# Shaping a minibinder against a tail protein

How can a small helical protein fit a surface that mixes oily and charged side chains? This site on a tail protein sets leucine, alanine and tyrosine beside lysines and acidic residues, so a binder must cover nonpolar surface while offering partners to the polar groups it shields from water.

Target sequence: MANKINNKDLSYFGASILASSYASLLTPSPLKAFVENADRSQPGTQVLVTNPQIDERDVTITFLIKGEDQADFLSKYNSFIAELYKGSILLYIDDLSTTYHLLYSNVTQYDNYVLTACKLAVKFREPNPANRT

Starting binder, 71 residues: SNYYEKKVEKAAKKALKEALKILGLNPSPKEIEKLFKKAVDYFKKLPYRAPEEIDIDEVVFALLDYIKSQN

Co-folded model of the target and the binder:
């Protein structure tokens, strides 16, 4: 099948995902900080470990976007940026059979190729990694 | 193996044509052969996919980077 963003195939935007992004997707999320008591009246630190919960994380995905010419590229690029600006992102990764529920944060890197193609590194926030579908 | 190599060569040719189209380049046959061999090498180094599952865009962009670095 195809990778999708907000139920649209990435190919609609002339886009694909750089393979190194899979490492970012598969990196385990941290646990929320445990409740601790390091009171000076007691030795060491007392830690309460009940019902541990997954914390949020950031994830960076690099997208590769290309067009048939400069006009086509700019149309596809602008449409992709408009999609990101909706803020709420459902990113379906076919190889992982998983939809990530993400929030757009910012672009961290942009590499241009004669206004006909680009690499776009996008930082997302995954507020609840347990909520993947 | 011979099936795999033929699929890689077909994909490499397609990726090279796309990269040259993006940059608007028409290099000599000798330079095309050099770039084709580079494209084949890029496909063989991809760690995550079988050849029939490889999106050529990864290699297209590797070729774009390589060509830029030579200028």
């Amino acid at each position: 099948m195809a990778n999708k963003i907000n139920n649209k195939d990435l190919s609609y935007f002339g886009a694909s995902i750089l393979a190194s992004s899979y490492a970012s997707l598969l990196t385990p999320s941290p646990l929320k900080a445990f409740v601790e008591n390091a009171d000076r009246s007691q030795p060491g630190t007392q830690v309460l470990v009940t019902n541990p919960q997954i914390d949020e994380r950031d994830v960076t995905i690099t997208f590769l976007i290309k067009g048939e010419d400069q006009a086509d590229f700019l149309s596809k690029y602008n449409s992709f940026i408009a999609e990101l600006y909706k803020g709420s992102i459902l990113l379906y990764i076919d190889d992982l059979s998983t939809t990530y529920h993400l929030l757009y944060s910012n672009v961290t890197q942009y590499d241009n190729y004669v206004l006909t193609a680009c690499k776009l590194a996008v930082k997302f926030r995954e507020p609840n990694p347990a909520n993947r579908t | 193996s011979n099936y795999y190599e033929k699929k890689v060569e077909k994909a490499a040719k397609k990726a090279l044509k796309e990269a040259l189209k993006i940059l608007g380049l028409n290099p000599s046959p000798k330079e095309i052969e050099k770039l084709f061999k580079k494209a084949v090498d890029y496909f063989k180094k991809l760690p995550y996919r079988a050849p029939e599952e490889i999106d050529i865009d990864e290699v297209v962009f590797a070729l774009l980077d390589y060509i830029k670095s030579q200028n």

All structures and binding outcomes here are computed predictions, not measurements. Each candidate is made from the reference, the best design so far, and compared with it. Substitutions are always in the binder.

## 1. What does Glu18 to Arg do?

Predicted binding is reduced. Glu18, in the binder's first helix, forms a salt bridge with target Lys66. The candidate has no reliable placement, but arginine plausibly turns that attraction into repulsion.

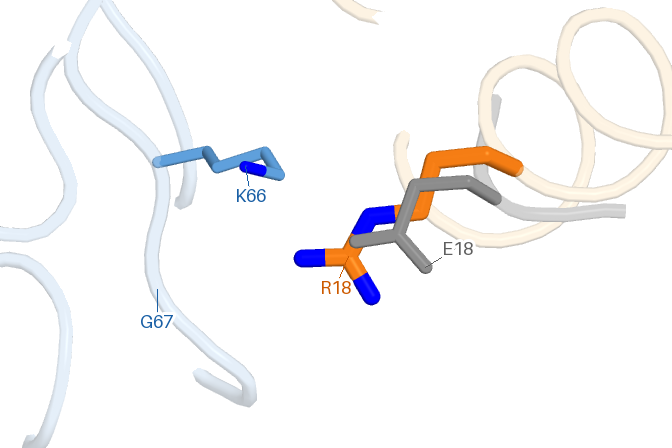
Glu18 to Arg, with the old side chain gray, the new one orange, and target Lys66 and Gly67 blue. Here and below, any dashes link polar atoms that lie close in one sampled model; only those that persist from model to model count as bonds in the text.

## 2. What about Glu58 to Lys with Phe61 to Leu?

The modelled interaction gets much weaker, and its geometry becomes uncertain. In the reference's third helix, Glu58 hydrogen-bonds to the backbone of target Ala19, while Phe61 covers a patch including target Leu64, Tyr113 and Ala117. Either reversing the charge or removing the ring could be responsible.

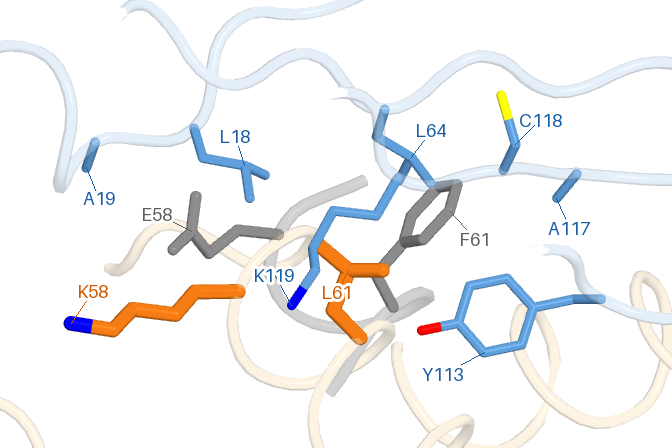
Glu58 to Lys and Phe61 to Leu, with target Ala19, Leu64 and Tyr113.

## 3. How does Glu58 to Val fare?

It is predicted to be strongly deleterious, leaving no dependable bound arrangement. Valine's side chain cannot hydrogen-bond to target Ala19, which may explain the loss.

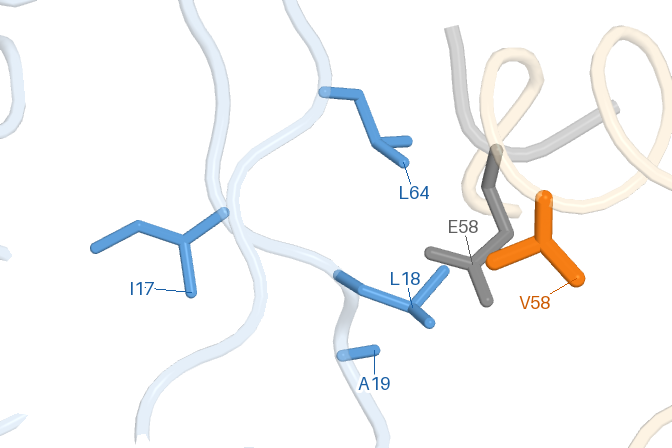
Glu58 to Val beside target Leu18 and Ala19.

## 4. What if Glu18 to Arg comes with Arg49 to Met?

Predicted binding falls sharply, and the binder cannot be placed with confidence. Loop residue Arg49 only grazes target Tyr22 and Asp95 in the reference. Losing the acidic partner of target Lys66 probably contributes again, while methionine's role is unclear.

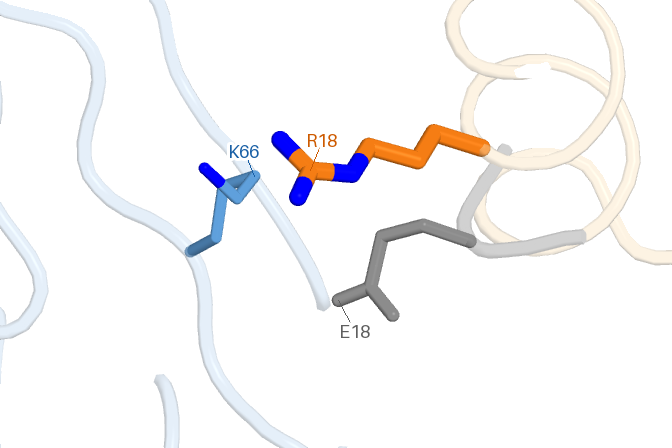
Glu18 to Arg near target Lys66.

## 5. What follows from Lys21 to Arg?

Predicted binding is improved, and this candidate becomes the reference. Lys21, in the first helix, makes a salt bridge with target Glu68. Arginine instead lies against that residue and hydrogen-bonds to the backbone of target Gly67 and Glu68. Its broad tip, with several hydrogen-bond donors, may suit this loop better.

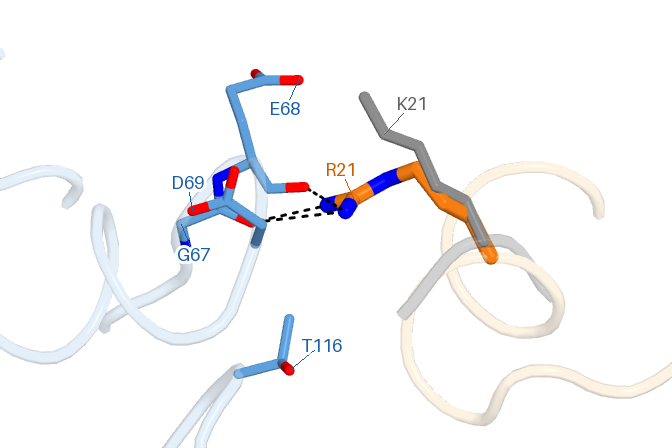
Lys21 to Arg beside target Gly67 and Glu68.

## 6. How do Ile22 to Thr and Leu64 to Lys perform?

Together they are predicted to be highly deleterious, with no trustworthy bound structure. In the reference, binder Ile22 rests on target Lys66, Thr116 and Ala117, and binder Leu64 on target Tyr113. Both replacements are more polar and may spoil this packing.

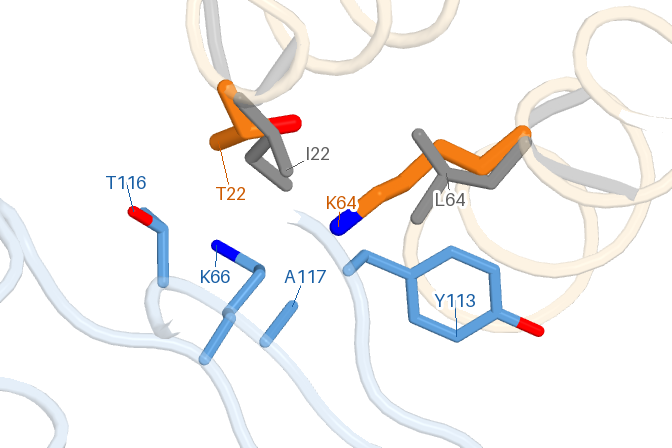
Ile22 to Thr and Leu64 to Lys, overlaid on the earlier pose, with target Lys66, Tyr113 and Ala117.

## 7. What do Glu18 to Asp and Leu64 to Met change?

The modelled interaction gets stronger, so both are carried forward. The shorter Asp18 keeps the salt bridge with target Lys66 but no longer packs against it. Flexible Met64 touches target Tyr113, as leucine does. These contacts do not reveal which substitution helps.

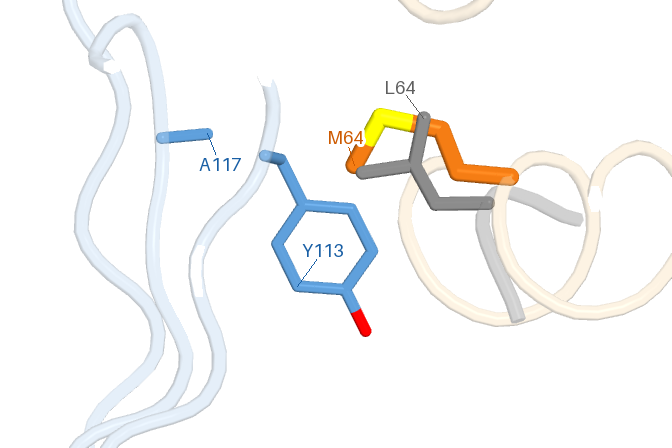
Leu64 to Met near target Tyr113 and Ala117.

## 8. What happens with Glu58 to His?

Predicted binding is reduced. In this reference, Glu58 touches target Leu18 and Ala19 without its earlier hydrogen bond. Histidine keeps both contacts and bonds to the Ala19 backbone, so the contacts do not explain the decline.

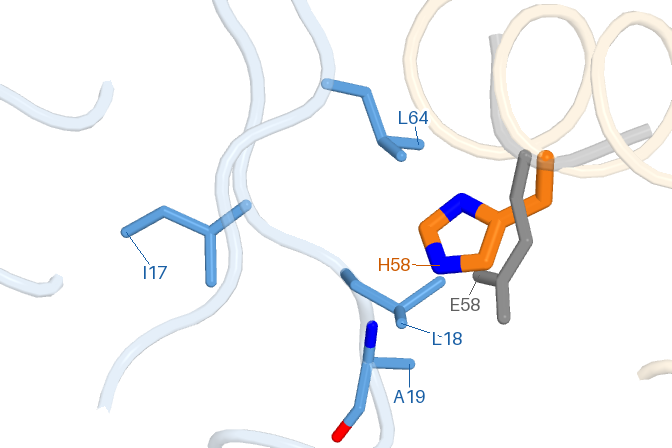
Glu58 to His beside target Leu18 and Ala19.

## 9. What comes of Glu9 to Lys, Leu20 to Ile and Ile54 to Asp?

The trio is predicted to be beneficial and enters the reference. Binder positions 9 and 20 make no lasting target contact. In the third helix, Ile54 only brushes target Ser16 and Ile17, whereas Asp54 hydrogen-bonds to target Asn3 and sits against Ser16. Binder Glu58 meanwhile loses contact with target Leu18. The new polar bond is a plausible cause, though no substitution is tested alone.

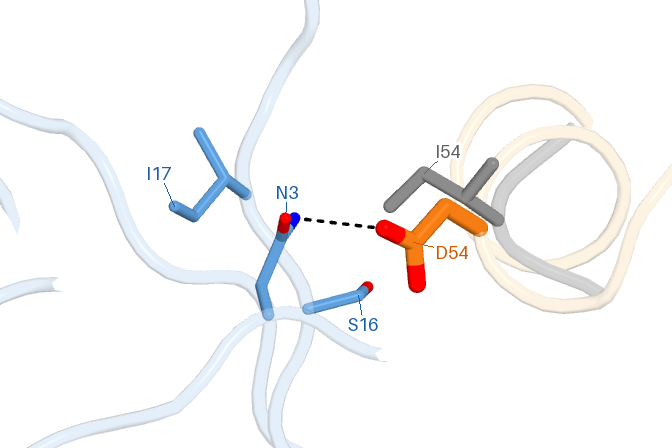
Ile54 to Asp with target Asn3, Ser16 and Ile17.

## 10. What is the effect of Glu58 to Trp?

The modelled interaction weakens greatly. Tryptophan meets target Leu18 but gives up the packing and hydrogen bond that Glu58 now has with target Ala19. Binder Asp54 and Asp57 also lose packing, suggesting that the bulky ring disturbs its neighbours.

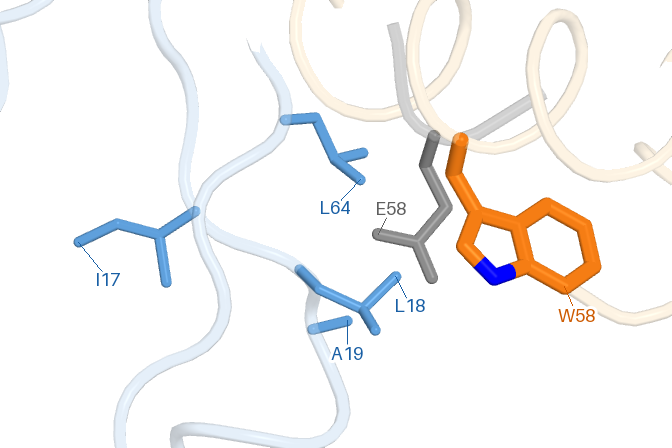
Glu58 to Trp near target Leu18 and Ala19.

## 11. What about Ile22 to Leu, Leu23 to Ile and Met64 to Val?

Predicted binding is greatly reduced, and no credible placement emerges. In the reference, Ile22 fits against target Lys66, Tyr113, Thr116 and Ala117, Met64 touches Tyr113, and Leu23 hardly reaches the target. All three stay hydrophobic, so side-chain shape probably matters somewhere in this group.

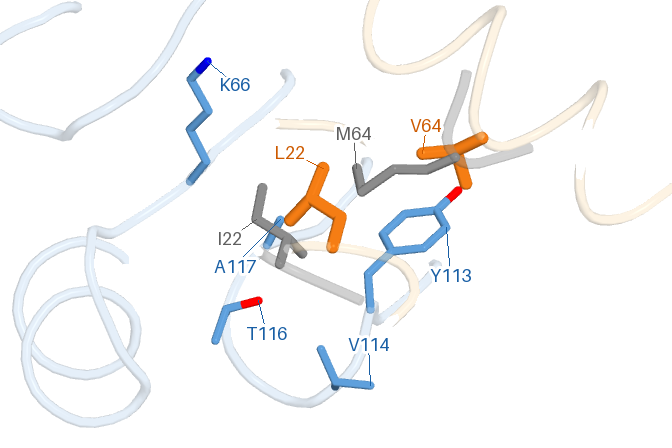
Ile22 to Leu and Met64 to Val, with target Lys66, Tyr113 and Thr116.

## 12. How do Lys7 to Glu, Lys38 to Ile and Asp54 to Glu fare?

They are predicted to be roughly neutral and are not kept. Binder positions 7 and 38 have no steady contact with the target. Glu54 retains the bond to target Asn3 but loses the packing on target Ser16, hinting that either acid can serve.

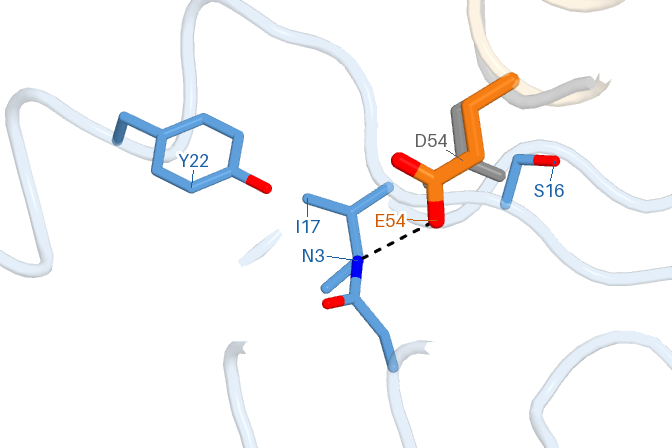
Asp54 to Glu beside target Asn3 and Ser16.

## 13. What does Glu58 to Pro do?

It makes the modelled interaction far weaker. Proline touches target Leu64 instead of Ala19, and binder Asp54 and Asp57 lose their contacts with target Ser16. Lacking both a polar side chain and a backbone NH, proline may also distort the helix.

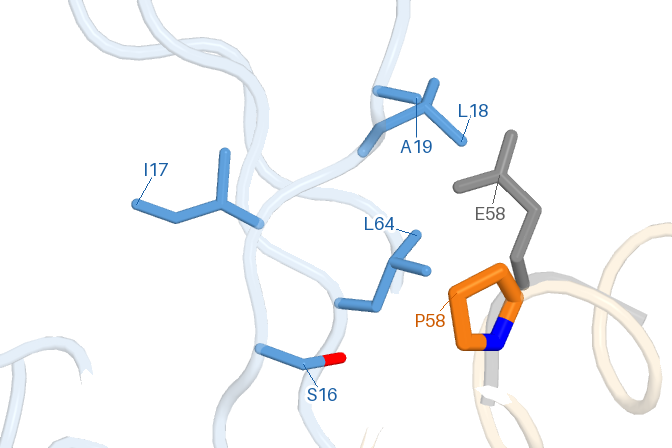
Glu58 to Pro with target Ser16, Ala19 and Leu64.

## 14. What follows from Asp65 to Tyr?

Predicted binding drops steeply, and the bound geometry is unresolved. Asp65, in the third helix, hydrogen-bonds to target Tyr113 and pairs with target Lys119. A large neutral ring cannot make that salt bridge and may crowd the site.

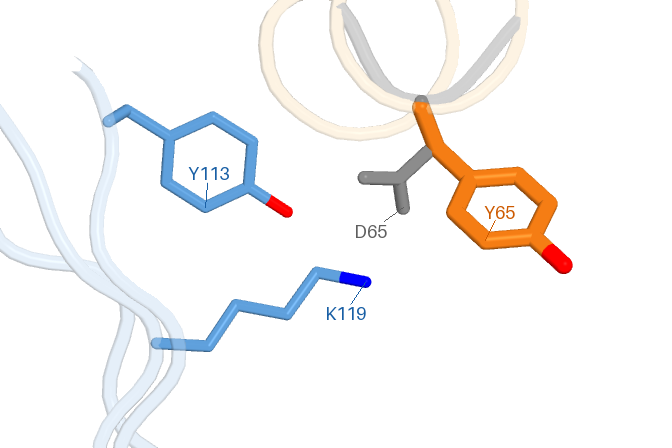
Asp65 to Tyr, overlaid on the earlier pose, with target Tyr113 and Lys119.

## 15. What if Leu23 to Ile accompanies Phe61 to Ile?

The pair is predicted to be strongly deleterious. Binder position 23 still only skims the target. Ile61 keeps target Leu64 and Lys119 and reaches Leu18, but loses Tyr113, Ala117 and Cys118. Binder Asp54 also ends up near the like-charged target Asp95. Losing the broad ring is the likelier cause, though it is not isolated.

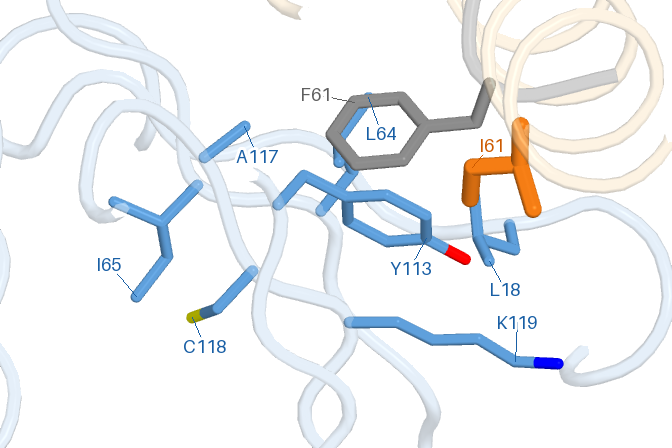
Phe61 to Ile among target Leu64, Tyr113, Ala117 and Lys119.

## 16. How does Asp57 to Tyr perform?

The modelled interaction gets much weaker. Asp57, in the third helix, hydrogen-bonds to target Ser16 and forms a salt bridge with target Lys66. Tyrosine touches both, plus target Gly14 and Ala15, but makes neither bond. Wider contact apparently cannot replace the polar pairing.

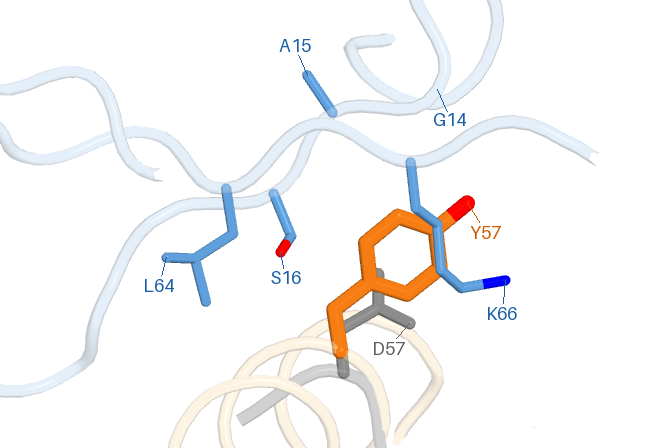
Asp57 to Tyr with target Gly14, Ala15, Ser16 and Lys66.

## 17. What comes of Arg49 to Asp with Glu58 to Thr?

Predicted binding is essentially unchanged, and the reference stays. The salt bridge that Arg49 now makes with target Asp95 disappears. Thr58 keeps the backbone bond to target Ala19 and touches Leu18, while binder Asp54 gains hydrogen bonds to target Ile17 and Tyr22. Gains and losses may cancel. Threonine resembles valine in shape, so its hydroxyl may matter, although those candidates also differ elsewhere.

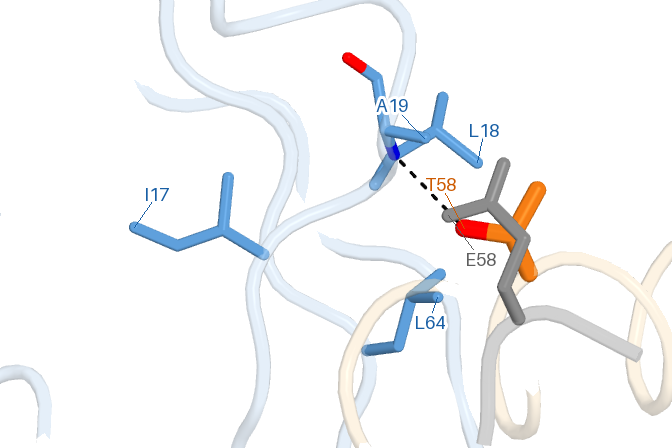
Glu58 to Thr beside target Ile17, Leu18 and Ala19.

## 18. What do Arg21 to Tyr and Arg49 to Gly change?

They greatly reduce predicted binding. Tyr21 keeps the backbone bond to target Glu68 but not to Gly67, and Gly49 abandons target Asp95. Candidate 17 tolerates losing that salt bridge, so tyrosine's poorer fit or glycine's flexibility may matter more.

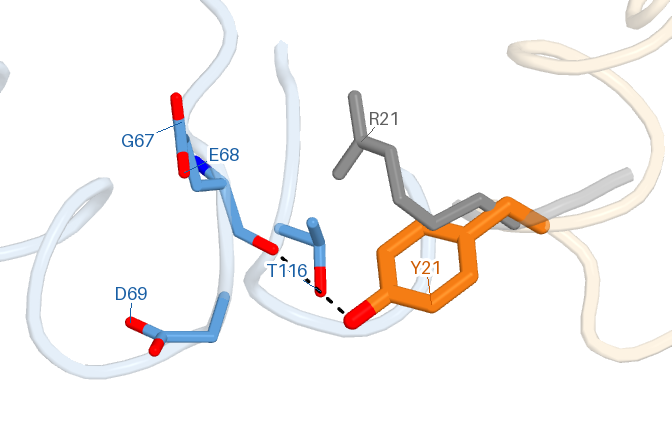
Arg21 to Tyr near target Gly67 and Glu68.

## Which design comes out best?

Candidate 9 does, with predicted binding far better than at the start and a confidently modelled interface. It carries Glu9 to Lys, Glu18 to Asp, Leu20 to Ile, Lys21 to Arg, Ile54 to Asp and Leu64 to Met.

Final sequence: SNYYEKKVKKAAKKALKDAIRILGLNPSPKEIEKLFKKAVDYFKKLPYRAPEEDDIDEVVFALMDYIKSQN

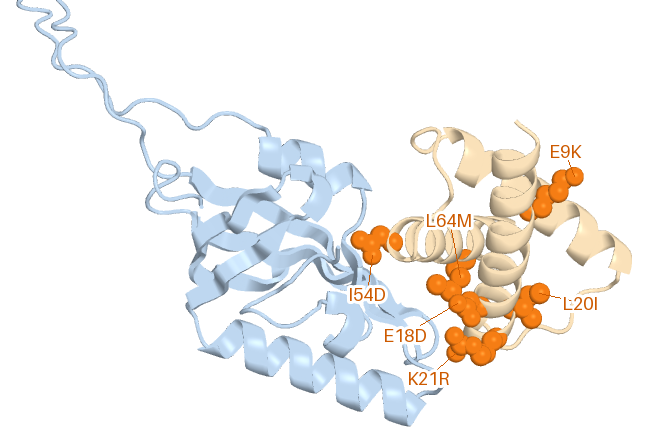
The final complex, with the target pale blue, the binder pale orange and the changed side chains as orange spheres.

## What does this target want from a binder?

The predictions favor a nonpolar centre, with binder Phe61, Ile22 and Met64 gathered around target Tyr113. Around it they favor acids: binder positions 18 and 57 for target Lys66, 65 for target Lys119, and 54 for target Asn3. Arginine at binder position 21 suits the backbone of target Gly67 and Glu68. Binder position 58 does best with glutamate, or perhaps threonine, facing the backbone of target Ala19.

They disfavor a positive charge at binder position 18, tyrosine in place of Asp57 or Asp65, and valine, proline, histidine or tryptophan at 58. Every candidate that alters Phe61 or Ile22 is predicted to bind far more weakly, so both are best preserved, although neither is changed alone.